Antibody Fv substitutions against a cupin domain-containing protein

The target was a cupin domain-containing protein: MTPILYPNWKEKVVFSAAGPQPQTLVETDKFKAVLVGLEAGQKIPQHPAPIAVYHFLEGTGWMIVNGERFAVAPGVTVVAPHGAKRGVEAETRIAFLGVHGSSGQ

The starting Fv, with heavy and light chains each numbered sequentially, was: VH: EVQLQESGPGLVKPSETLSLTCTVSGFSVSDNFISWVRQPPGKGLEWLGVMFSDDDPFYNSVFKSRLTISKDNSKNQVSLKLSSVTAADTAVYYCARLGLASPKEHYWGQGTLVTVSS VL: DIVLTQSPDSLAVSLGERATINCRASESVSIGGLSALHWFQQKPGQPPKLLIYRASNPASGIPDRFSGSGSRTDFTLTISSLQAEDVAVYYCHQGLKPPTTFGGGTKVEIK

This is the structural model for those sequences.
Amino acid sequence: MTPILYPNWKEKVVFSAAGPQPQTLVETDKFKAVLVGLEAGQKIPQHPAPIAVYHFLEGTGWMIVNGERFAVAPGVTVVAPHGAKRGVEAETRIAFLGVHGSSGQ
Amino acid sequence: EVQLQESGPGLVKPSETLSLTCTVSGFSVSDNFISWVRQPPGKGLEWLGVMFSDDDPFYNSVFKSRLTISKDNSKNQVSLKLSSVTAADTAVYYCARLGLASPKEHYWGQGTLVTVSS
Amino acid sequence: DIVLTQSPDSLAVSLGERATINCRASESVSIGGLSALHWFQQKPGQPPKLLIYRASNPASGIPDRFSGSGSRTDFTLTISSLQAEDVAVYYCHQGLKPPTTFGGGTKVEIK
């Protein structure tokens, strides 16, 4: 695998009126890393997924993990356990880096 | 333009249910949070609860056993019911959009006085 | 629950003098380097009006004499030169965790 440089996450992230459009940075058999943008008021409905780390780059809002709400802001990191239902709600425009394990982890 | 407006009966008898409606324009209650806050005459602000955008209300534990918050997305309304009222429930009732961090998320209704009296 | 304790409960200040209001939170109201601590002004017969958001940022249209400071648990609202129209009750509010609580209020009057 050749090294990949993304010098400016703002050039990679996509914001869409139609809803979140995750942008894949890398996908391997062990994990997937994505950049996700949400416009203000958009949300990612709660859903189960593999263990993941979410690091918030811009904006404010909430991350919901198994029904528990966590305030998020730039610099906040949330770890969602394997199988936990997680979702995101944007108060302002939000951007985050998500890294999650492969299916079956 | 954002506007929140409370409506409902201004007089409620003891032991009955207080019922109010917040009608919202300028944003959607399906995508935004609406809180209920009350202020007894001459006293401070009391936060009662919030209706989250996913139809999941959160109640102040002091009022939880008597309080119901619901919403109607088609009418863009959020409603408050407080059962078994007493004179202590006499207050001005506000609906409000109270944000985490954004100034664009802080709006209040005009408030409506509800008096609990025989 | 996060308890917000305001002091003083009331304050009488001469016109043109400085008014200082304190708000102490029972636990940090900070997330990601920002404070979810807001100040509201309430005049008689009116709903509260946003004055300062995130501890130190004036809301749109707020006069320069209003300023806020503090972080984590200790916050201050300052009116550098009190005007007659500033007679009101001032509340701090935390937006971080439900129940999103208010301080007890500080009544500001002309001495």

All structures and binding outcomes described here were computed, and none was measured in an experiment.

The first variant, heavy p.Ser30Gly/p.Leu100Val, was predicted to impair binding severely, so the starting design remained the reference. Heavy Ser30 had only grazed target Lys43, whereas heavy Leu100 had rested against target Gly61, Trp62 and Ala71 and hydrogen-bonded through its backbone to target Glu91. Valine may have been too short for that surface, but the variant gave no reliable model in which to check.

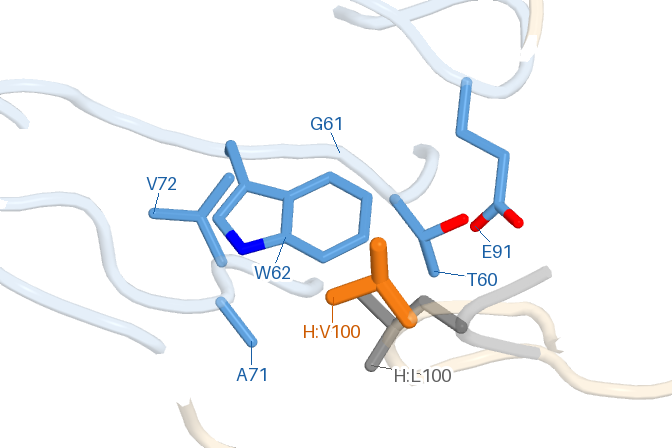
Heavy p.Leu100Val is shown with the old side chain gray, the new one orange, and target residues, including Trp62 and Ala71, blue. Each close-up shows one of several predicted models, with close polar atoms joined by dashes; the text counts only contacts that most of the models share.

With heavy p.Ser53Gly/heavy p.Asp54Gln/light p.Leu34Asp, predicted affinity fell. Glutamine removed a negative charge near target Glu89, but heavy Gly53 made no lasting contact, and light Asp34 gave up leucine's contact with target Ala73. The antibody shifted, and heavy Asp56 formed a salt bridge with target Arg69. A carboxylate was plausibly a poor partner for the nonpolar alanine.

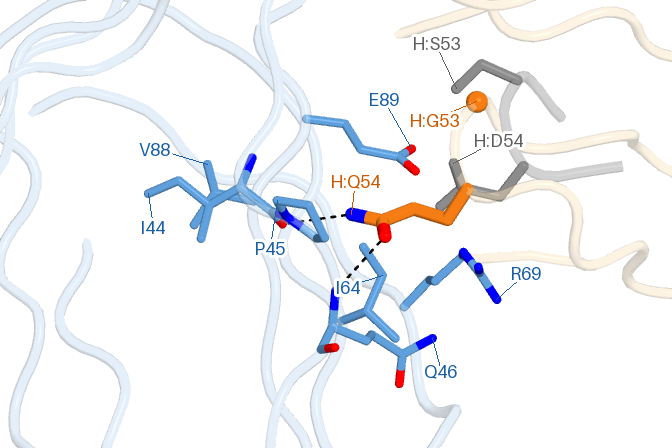
Heavy p.Ser53Gly/p.Asp54Gln is shown with target Gln46, Arg69 and Glu89.

Heavy p.Phe33Asp/light p.Ile31Leu was expected to reduce affinity. The aromatic ring that had lain against target Trp62 and Glu89 became a negative charge beside that glutamate, and heavy Leu100 also lost the tryptophan. These changes probably outweighed the wider reach of light Leu31, which added target Val72 and Ala73.

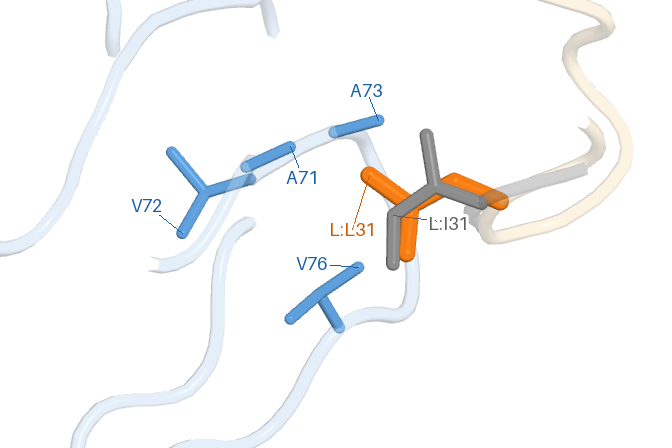
Light p.Ile31Leu is shown with target Ala71, Val72, Ala73 and Val76.

For heavy p.Leu100Ser/light p.Ile31Arg, predicted affinity fell sharply. Both original side chains had touched target Ala71, with the isoleucine also reaching target Val76. A small polar residue and a charged one would likely suit this nonpolar patch poorly, although the complex could not be modeled with confidence.

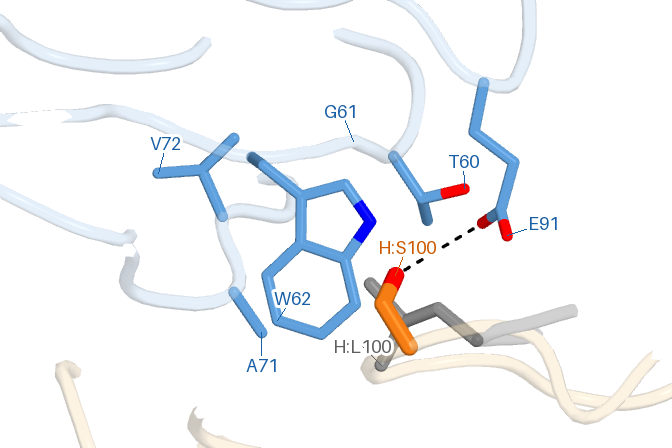
Heavy p.Leu100Ser is shown with target Gly61, Trp62 and Ala71.

Light p.Gly33Arg/p.Gly95Pro was predicted to improve binding and became the reference. Neither glycine had engaged the target consistently. Light Arg33 now lay against target Pro74 with a hydrogen bond between their backbones, and light Ile31 extended to target Val72 and Ala73, while heavy Phe33 lost target Glu89. Light Pro95 made no steady contact but might have stiffened its loop, so the credit could not be assigned.

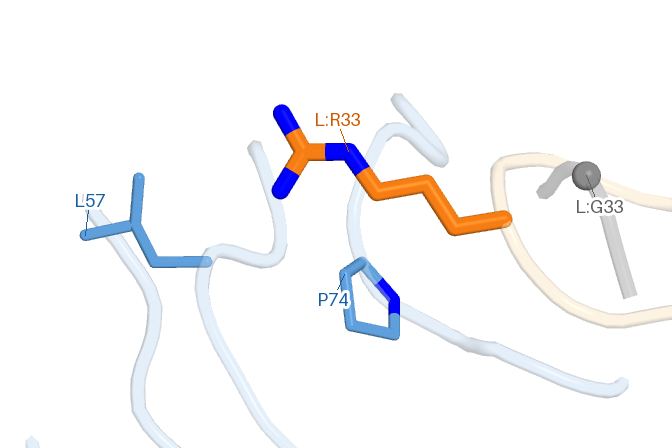
Light p.Gly33Arg is shown with target Leu57 and Pro74.

Heavy p.Asp54Glu/light p.Leu96Tyr was expected to reduce affinity. In the reference, heavy Asp54 formed a salt bridge with target Arg69; the longer glutamate merely brushed target Lys43, suggesting that placement mattered as well as charge. Light Tyr96 made fuller contact with target Ala71, but light Ile31 lost target Val76 and light Arg33 lost its backbone hydrogen bond.

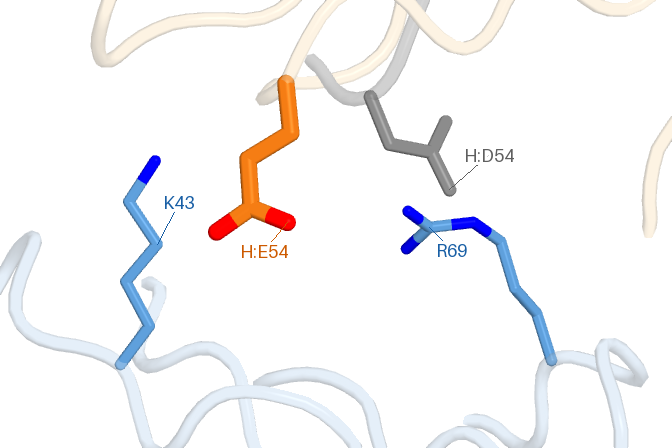
Heavy p.Asp54Glu is shown with target Lys43 and Arg69.

With heavy p.Ser53Thr/p.Glu105Ser, predicted affinity rose, and both substitutions were carried forward. Heavy Thr53 kept serine's hydrogen bond to target Glu89 and added another to target Arg69. Heavy Glu105 had sat against target Glu91, which the new serine only skimmed. Separating these acidic side chains may have helped, as may the added hydrogen bond.

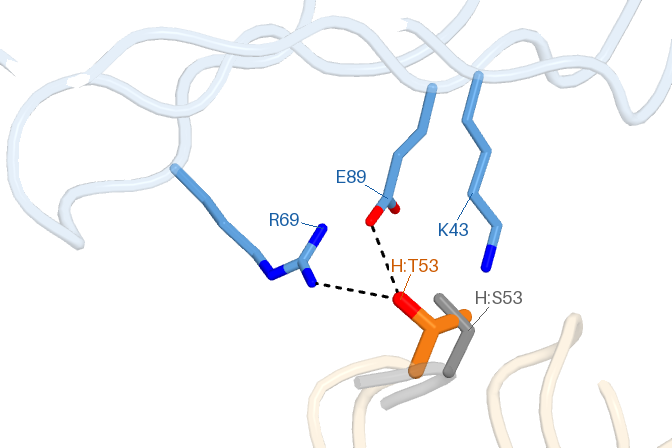
Heavy p.Ser53Thr is shown with target Lys43, Arg69 and Glu89.

The variant heavy p.Ser105Tyr/light p.Leu34Phe was predicted to impair binding. The tyrosine covered target Glu91 and Thr92, and the phenylalanine reached target Thr60 as well as Ala73. However, heavy Ser102 lost its packing and backbone hydrogen bond with target Glu91, and heavy Thr53 lost its bond to target Arg69. The extra bulk appeared to displace useful polar contacts.

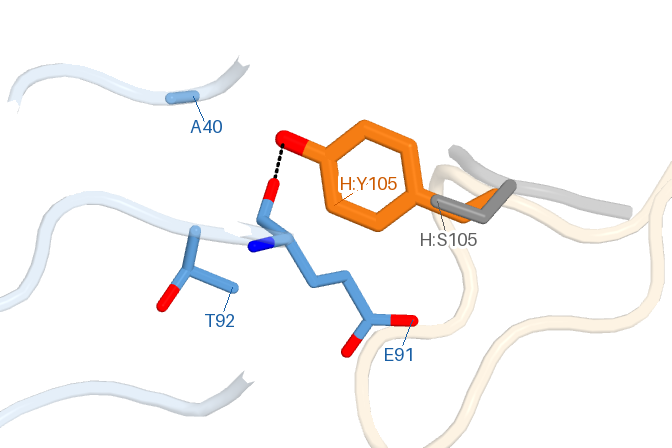
Heavy p.Ser105Tyr is shown with target Ala40, Glu91 and Thr92.

Heavy p.Ala101Arg/p.Ser105His was expected to reduce affinity greatly. Heavy Ala101 had touched target Thr60 while its backbone bonded to target Glu91, which heavy Ser105 also approached. Larger residues may have crowded this part of CDR-H3, but no dependable structure was available to show it.

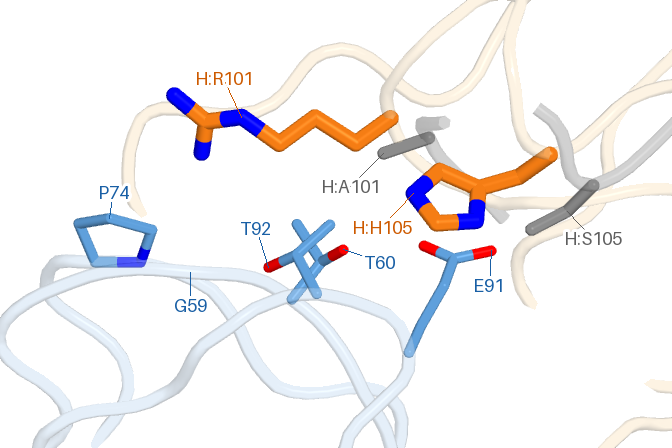
Heavy p.Ala101Arg/p.Ser105His is shown with target Thr60, Glu91 and Thr92.

Heavy p.Ala101Gly/heavy p.Ser105Asn/light p.Arg33Lys was expected to enhance affinity and became the reference. Glycine retained the backbone bond to target Glu91 but gave up target Thr60, which heavy Leu100 and light Leu34 now reached. Heavy Asn105 added a hydrogen bond to target Glu91, a natural pairing of neutral amide and carboxylate. Light Lys33 preserved the contacts with target Pro74. A closer CDR-H3 fit seemed the likeliest explanation, though no substitution was isolated.

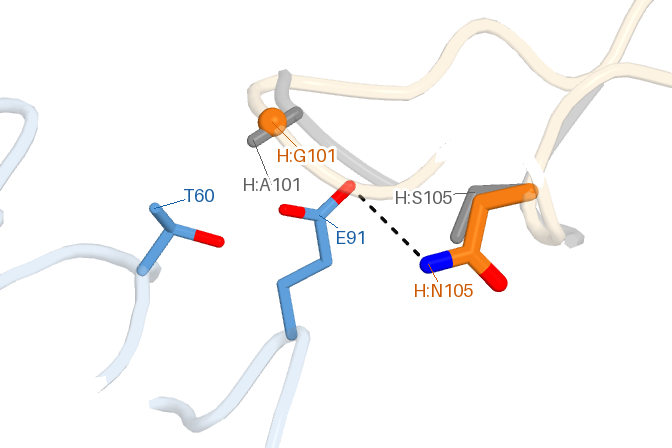
Heavy p.Ala101Gly/p.Ser105Asn is shown with target Thr60 and Glu91.

With heavy p.Phe58Tyr/p.Leu100Ile, predicted affinity fell. Neither aromatic residue at heavy position 58 held a steady contact. Isoleucine, which branches nearer the backbone than leucine, kept target Thr60 and Trp62 but lost target Gly61 and Ala71. Heavy Ser102 and Asn105 also lost their hydrogen bonds to target Glu91, suggesting that the loop sat differently.

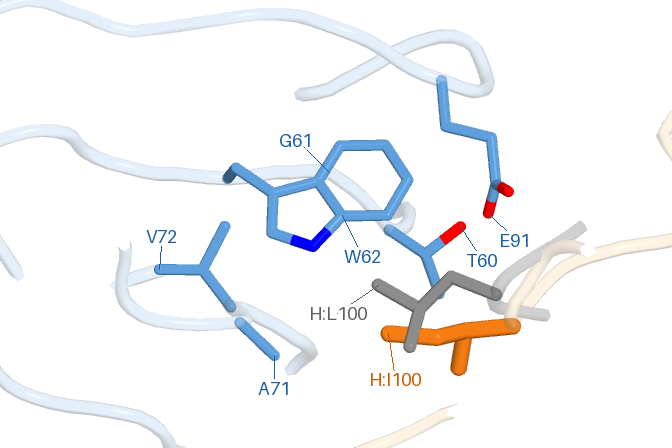
Heavy p.Leu100Ile is shown with target Gly61, Ala71 and Glu91.

Heavy p.Leu100Ile/light p.Ile31Val was predicted to impair binding. Heavy Ile100 retained target Ala71 this time but still missed target Gly61, while the shorter light Val31 traded target Val76 for Ala73. The hydrogen bonds from heavy Ser102 and Asn105 to target Glu91 disappeared again.

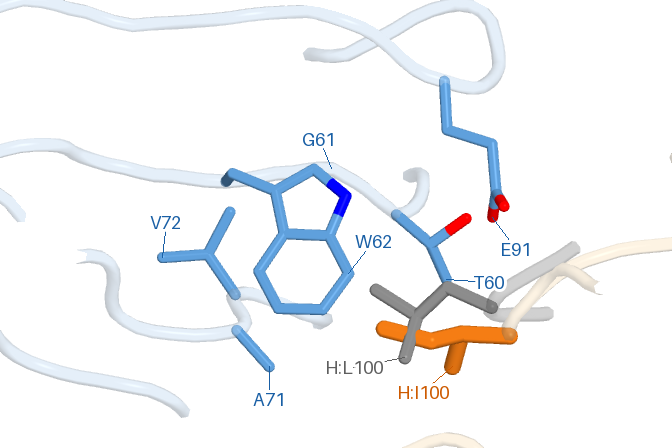
Heavy p.Leu100Ile is shown with target Thr60, Trp62 and Ala71.

The pair heavy p.Thr53Ser/p.Leu100Ile was expected to reduce affinity. Serine maintained the hydrogen bond to target Glu89, but isoleucine's packing shrank to target Thr60, and the same bonds to target Glu91 were lost. Their repeated loss alongside different partner substitutions pointed toward side-chain shape at heavy position 100.

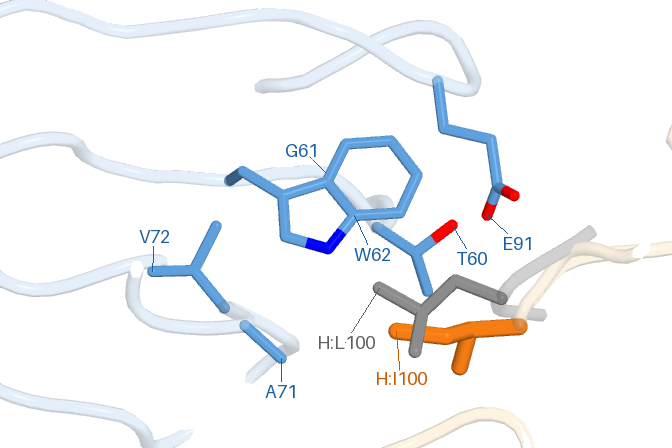
Heavy p.Leu100Ile is shown with target Thr60, Trp62 and Glu91.

For heavy p.Phe33Ser/heavy p.Ser102Asp/light p.Lys33Arg, predicted affinity fell steeply. Heavy Ser33 did not replace the ring's contacts with target Trp62 and Arg69, and the heavy Asp54 salt bridge disappeared. Heavy Asp102 left target Glu91 for Thr92, possibly through charge repulsion, and heavy Asn105 lost its hydrogen bond. Light Arg33 engaged target Pro74 as lysine had.

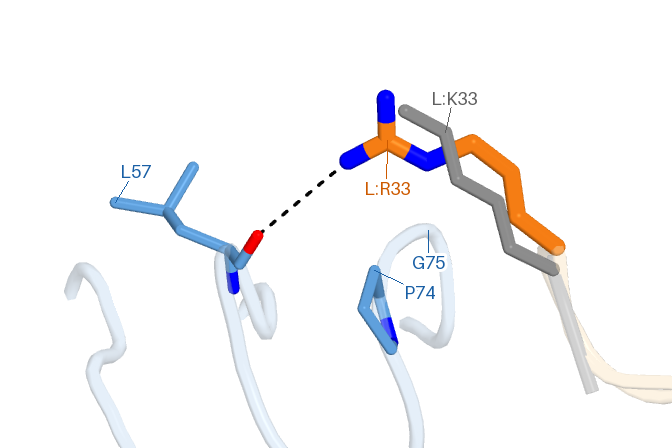
Light p.Lys33Arg is shown with target Leu57, Pro74 and Gly75.

Heavy p.Phe58Tyr/light p.Lys33Arg left predicted affinity essentially unchanged, and the reference was kept. The tyrosine found no stable partner. Arginine preserved the contacts with target Pro74 and added a hydrogen bond to the backbone of target Leu57, without evident benefit.

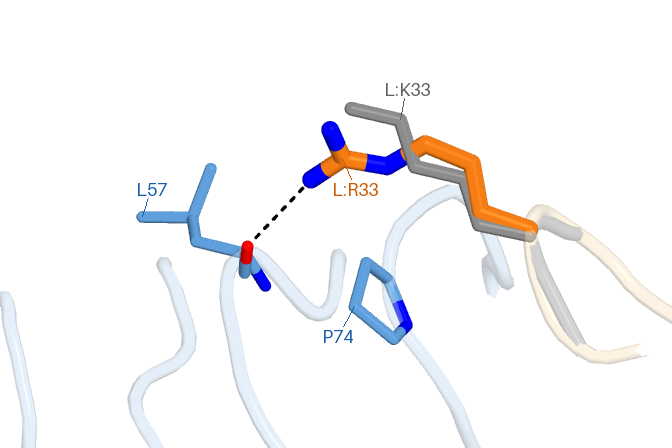
Light p.Lys33Arg is shown with target Leu57 and Pro74.

Heavy p.Thr53Ser/heavy p.Leu100Ile/light p.Lys33Arg was predicted to impair binding. Heavy Ser53 still bonded to target Glu89, but heavy Ile100 lost target Gly61, Trp62 and Ala71, and heavy Ser102 and Asn105 no longer bonded to target Glu91. Light Arg33 kept only its backbone bond to target Pro74. A poorly seated CDR-H3 again seemed the likely cause.

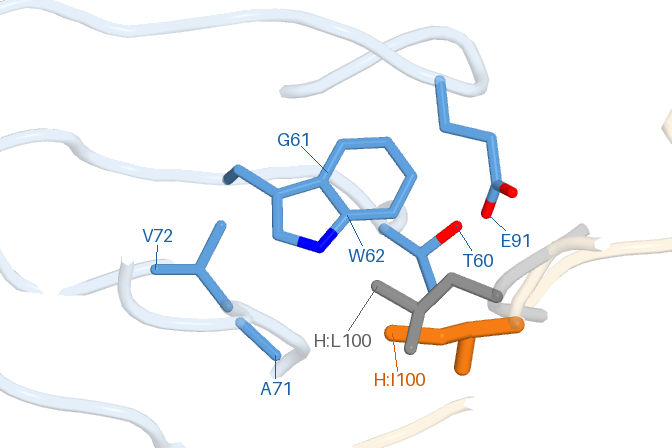
Heavy p.Leu100Ile is shown with target Gly61, Trp62 and Ala71.

With heavy p.Leu100Asn/light p.Leu34Met, predicted affinity fell by a wide margin. Asparagine resembles leucine in outline but is polar, which may explain why it lost target Gly61, Trp62 and Ala71. Methionine kept target Ala73 but not Thr60, and the bonds from heavy Ser102 and Asn105 to target Glu91 were broken.

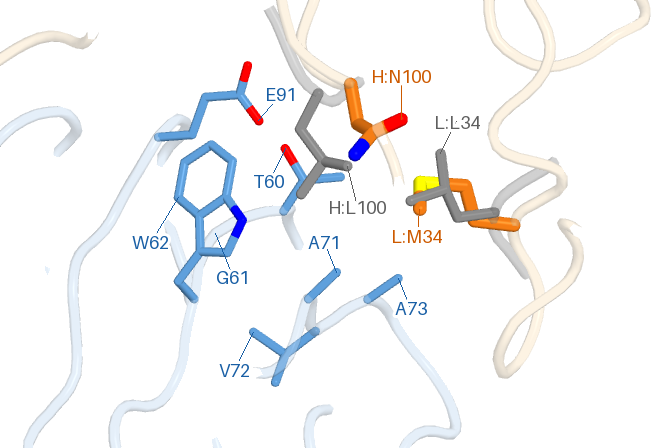
Heavy p.Leu100Asn/light p.Leu34Met is shown with target Thr60, Trp62 and Ala73.

Heavy p.Gly99Asp/light p.Leu34Val was expected to reduce affinity greatly. Where glycine had scarcely met target Glu91, aspartate pressed a like charge against it, probably unfavorably, and heavy Asn105 lost its hydrogen bond there. The shorter light Val34 no longer reached target Thr60, while heavy Leu100 lost target Gly61 and light Ile31 lost target Val72.

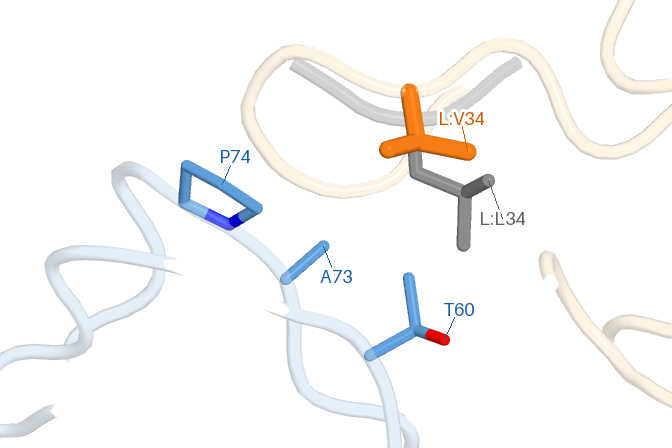
Light p.Leu34Val is shown with target Thr60, Ala73 and Pro74.

The best design overall carried heavy p.Ser53Thr/p.Ala101Gly/p.Glu105Asn and light p.Gly33Lys/p.Gly95Pro. Its interface was modeled with confidence, and its predicted affinity was far above that of the start. Its sequence was: VH: EVQLQESGPGLVKPSETLSLTCTVSGFSVSDNFISWVRQPPGKGLEWLGVMFTDDDPFYNSVFKSRLTISKDNSKNQVSLKLSSVTAADTAVYYCARLGLGSPKNHYWGQGTLVTVSS VL: DIVLTQSPDSLAVSLGERATINCRASESVSIGKLSALHWFQQKPGQPPKLLIYRASNPASGIPDRFSGSGSRTDFTLTISSLQAEDVAVYYCHQPLKPPTTFGGGTKVEIK

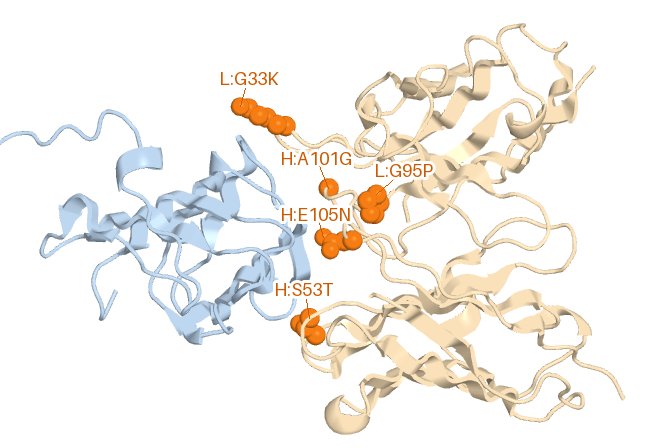
The whole final complex is shown with the target pale blue, the binder pale orange, and side chains that differ from the start as orange spheres.

Taken together, the predictions favored nonpolar packing around target Trp62 and Ala71, with uncharged hydrogen-bond donors around target Glu91. Leucine at heavy 100 spanned target Thr60, Gly61, Trp62 and Ala71, and every variant replacing it, even with isoleucine, was predicted to impair binding, although each carried other substitutions. Target Glu91 was best served by the backbones of heavy Leu100, Gly101 and Ser102 and by the amide of heavy Asn105.

Nearby, the models favored an aromatic heavy Phe33 against target Trp62 and Arg69, a hydroxyl at heavy 53 for target Glu89, and the short acidic heavy Asp54 for target Arg69. Heavy Phe52 also lay against that arginine but was never varied. In the light chain, they favored aliphatic Ile31 over target Ala71, Val72 and Val76, Leu34 over target Thr60 and Ala73, and either lysine or arginine at position 33 against target Pro74. They argued against acidic residues at heavy 33, 99, 102 and 105, bulky residues at heavy 101 and 105, and polar or charged replacements at heavy 100 and light 31 and 34.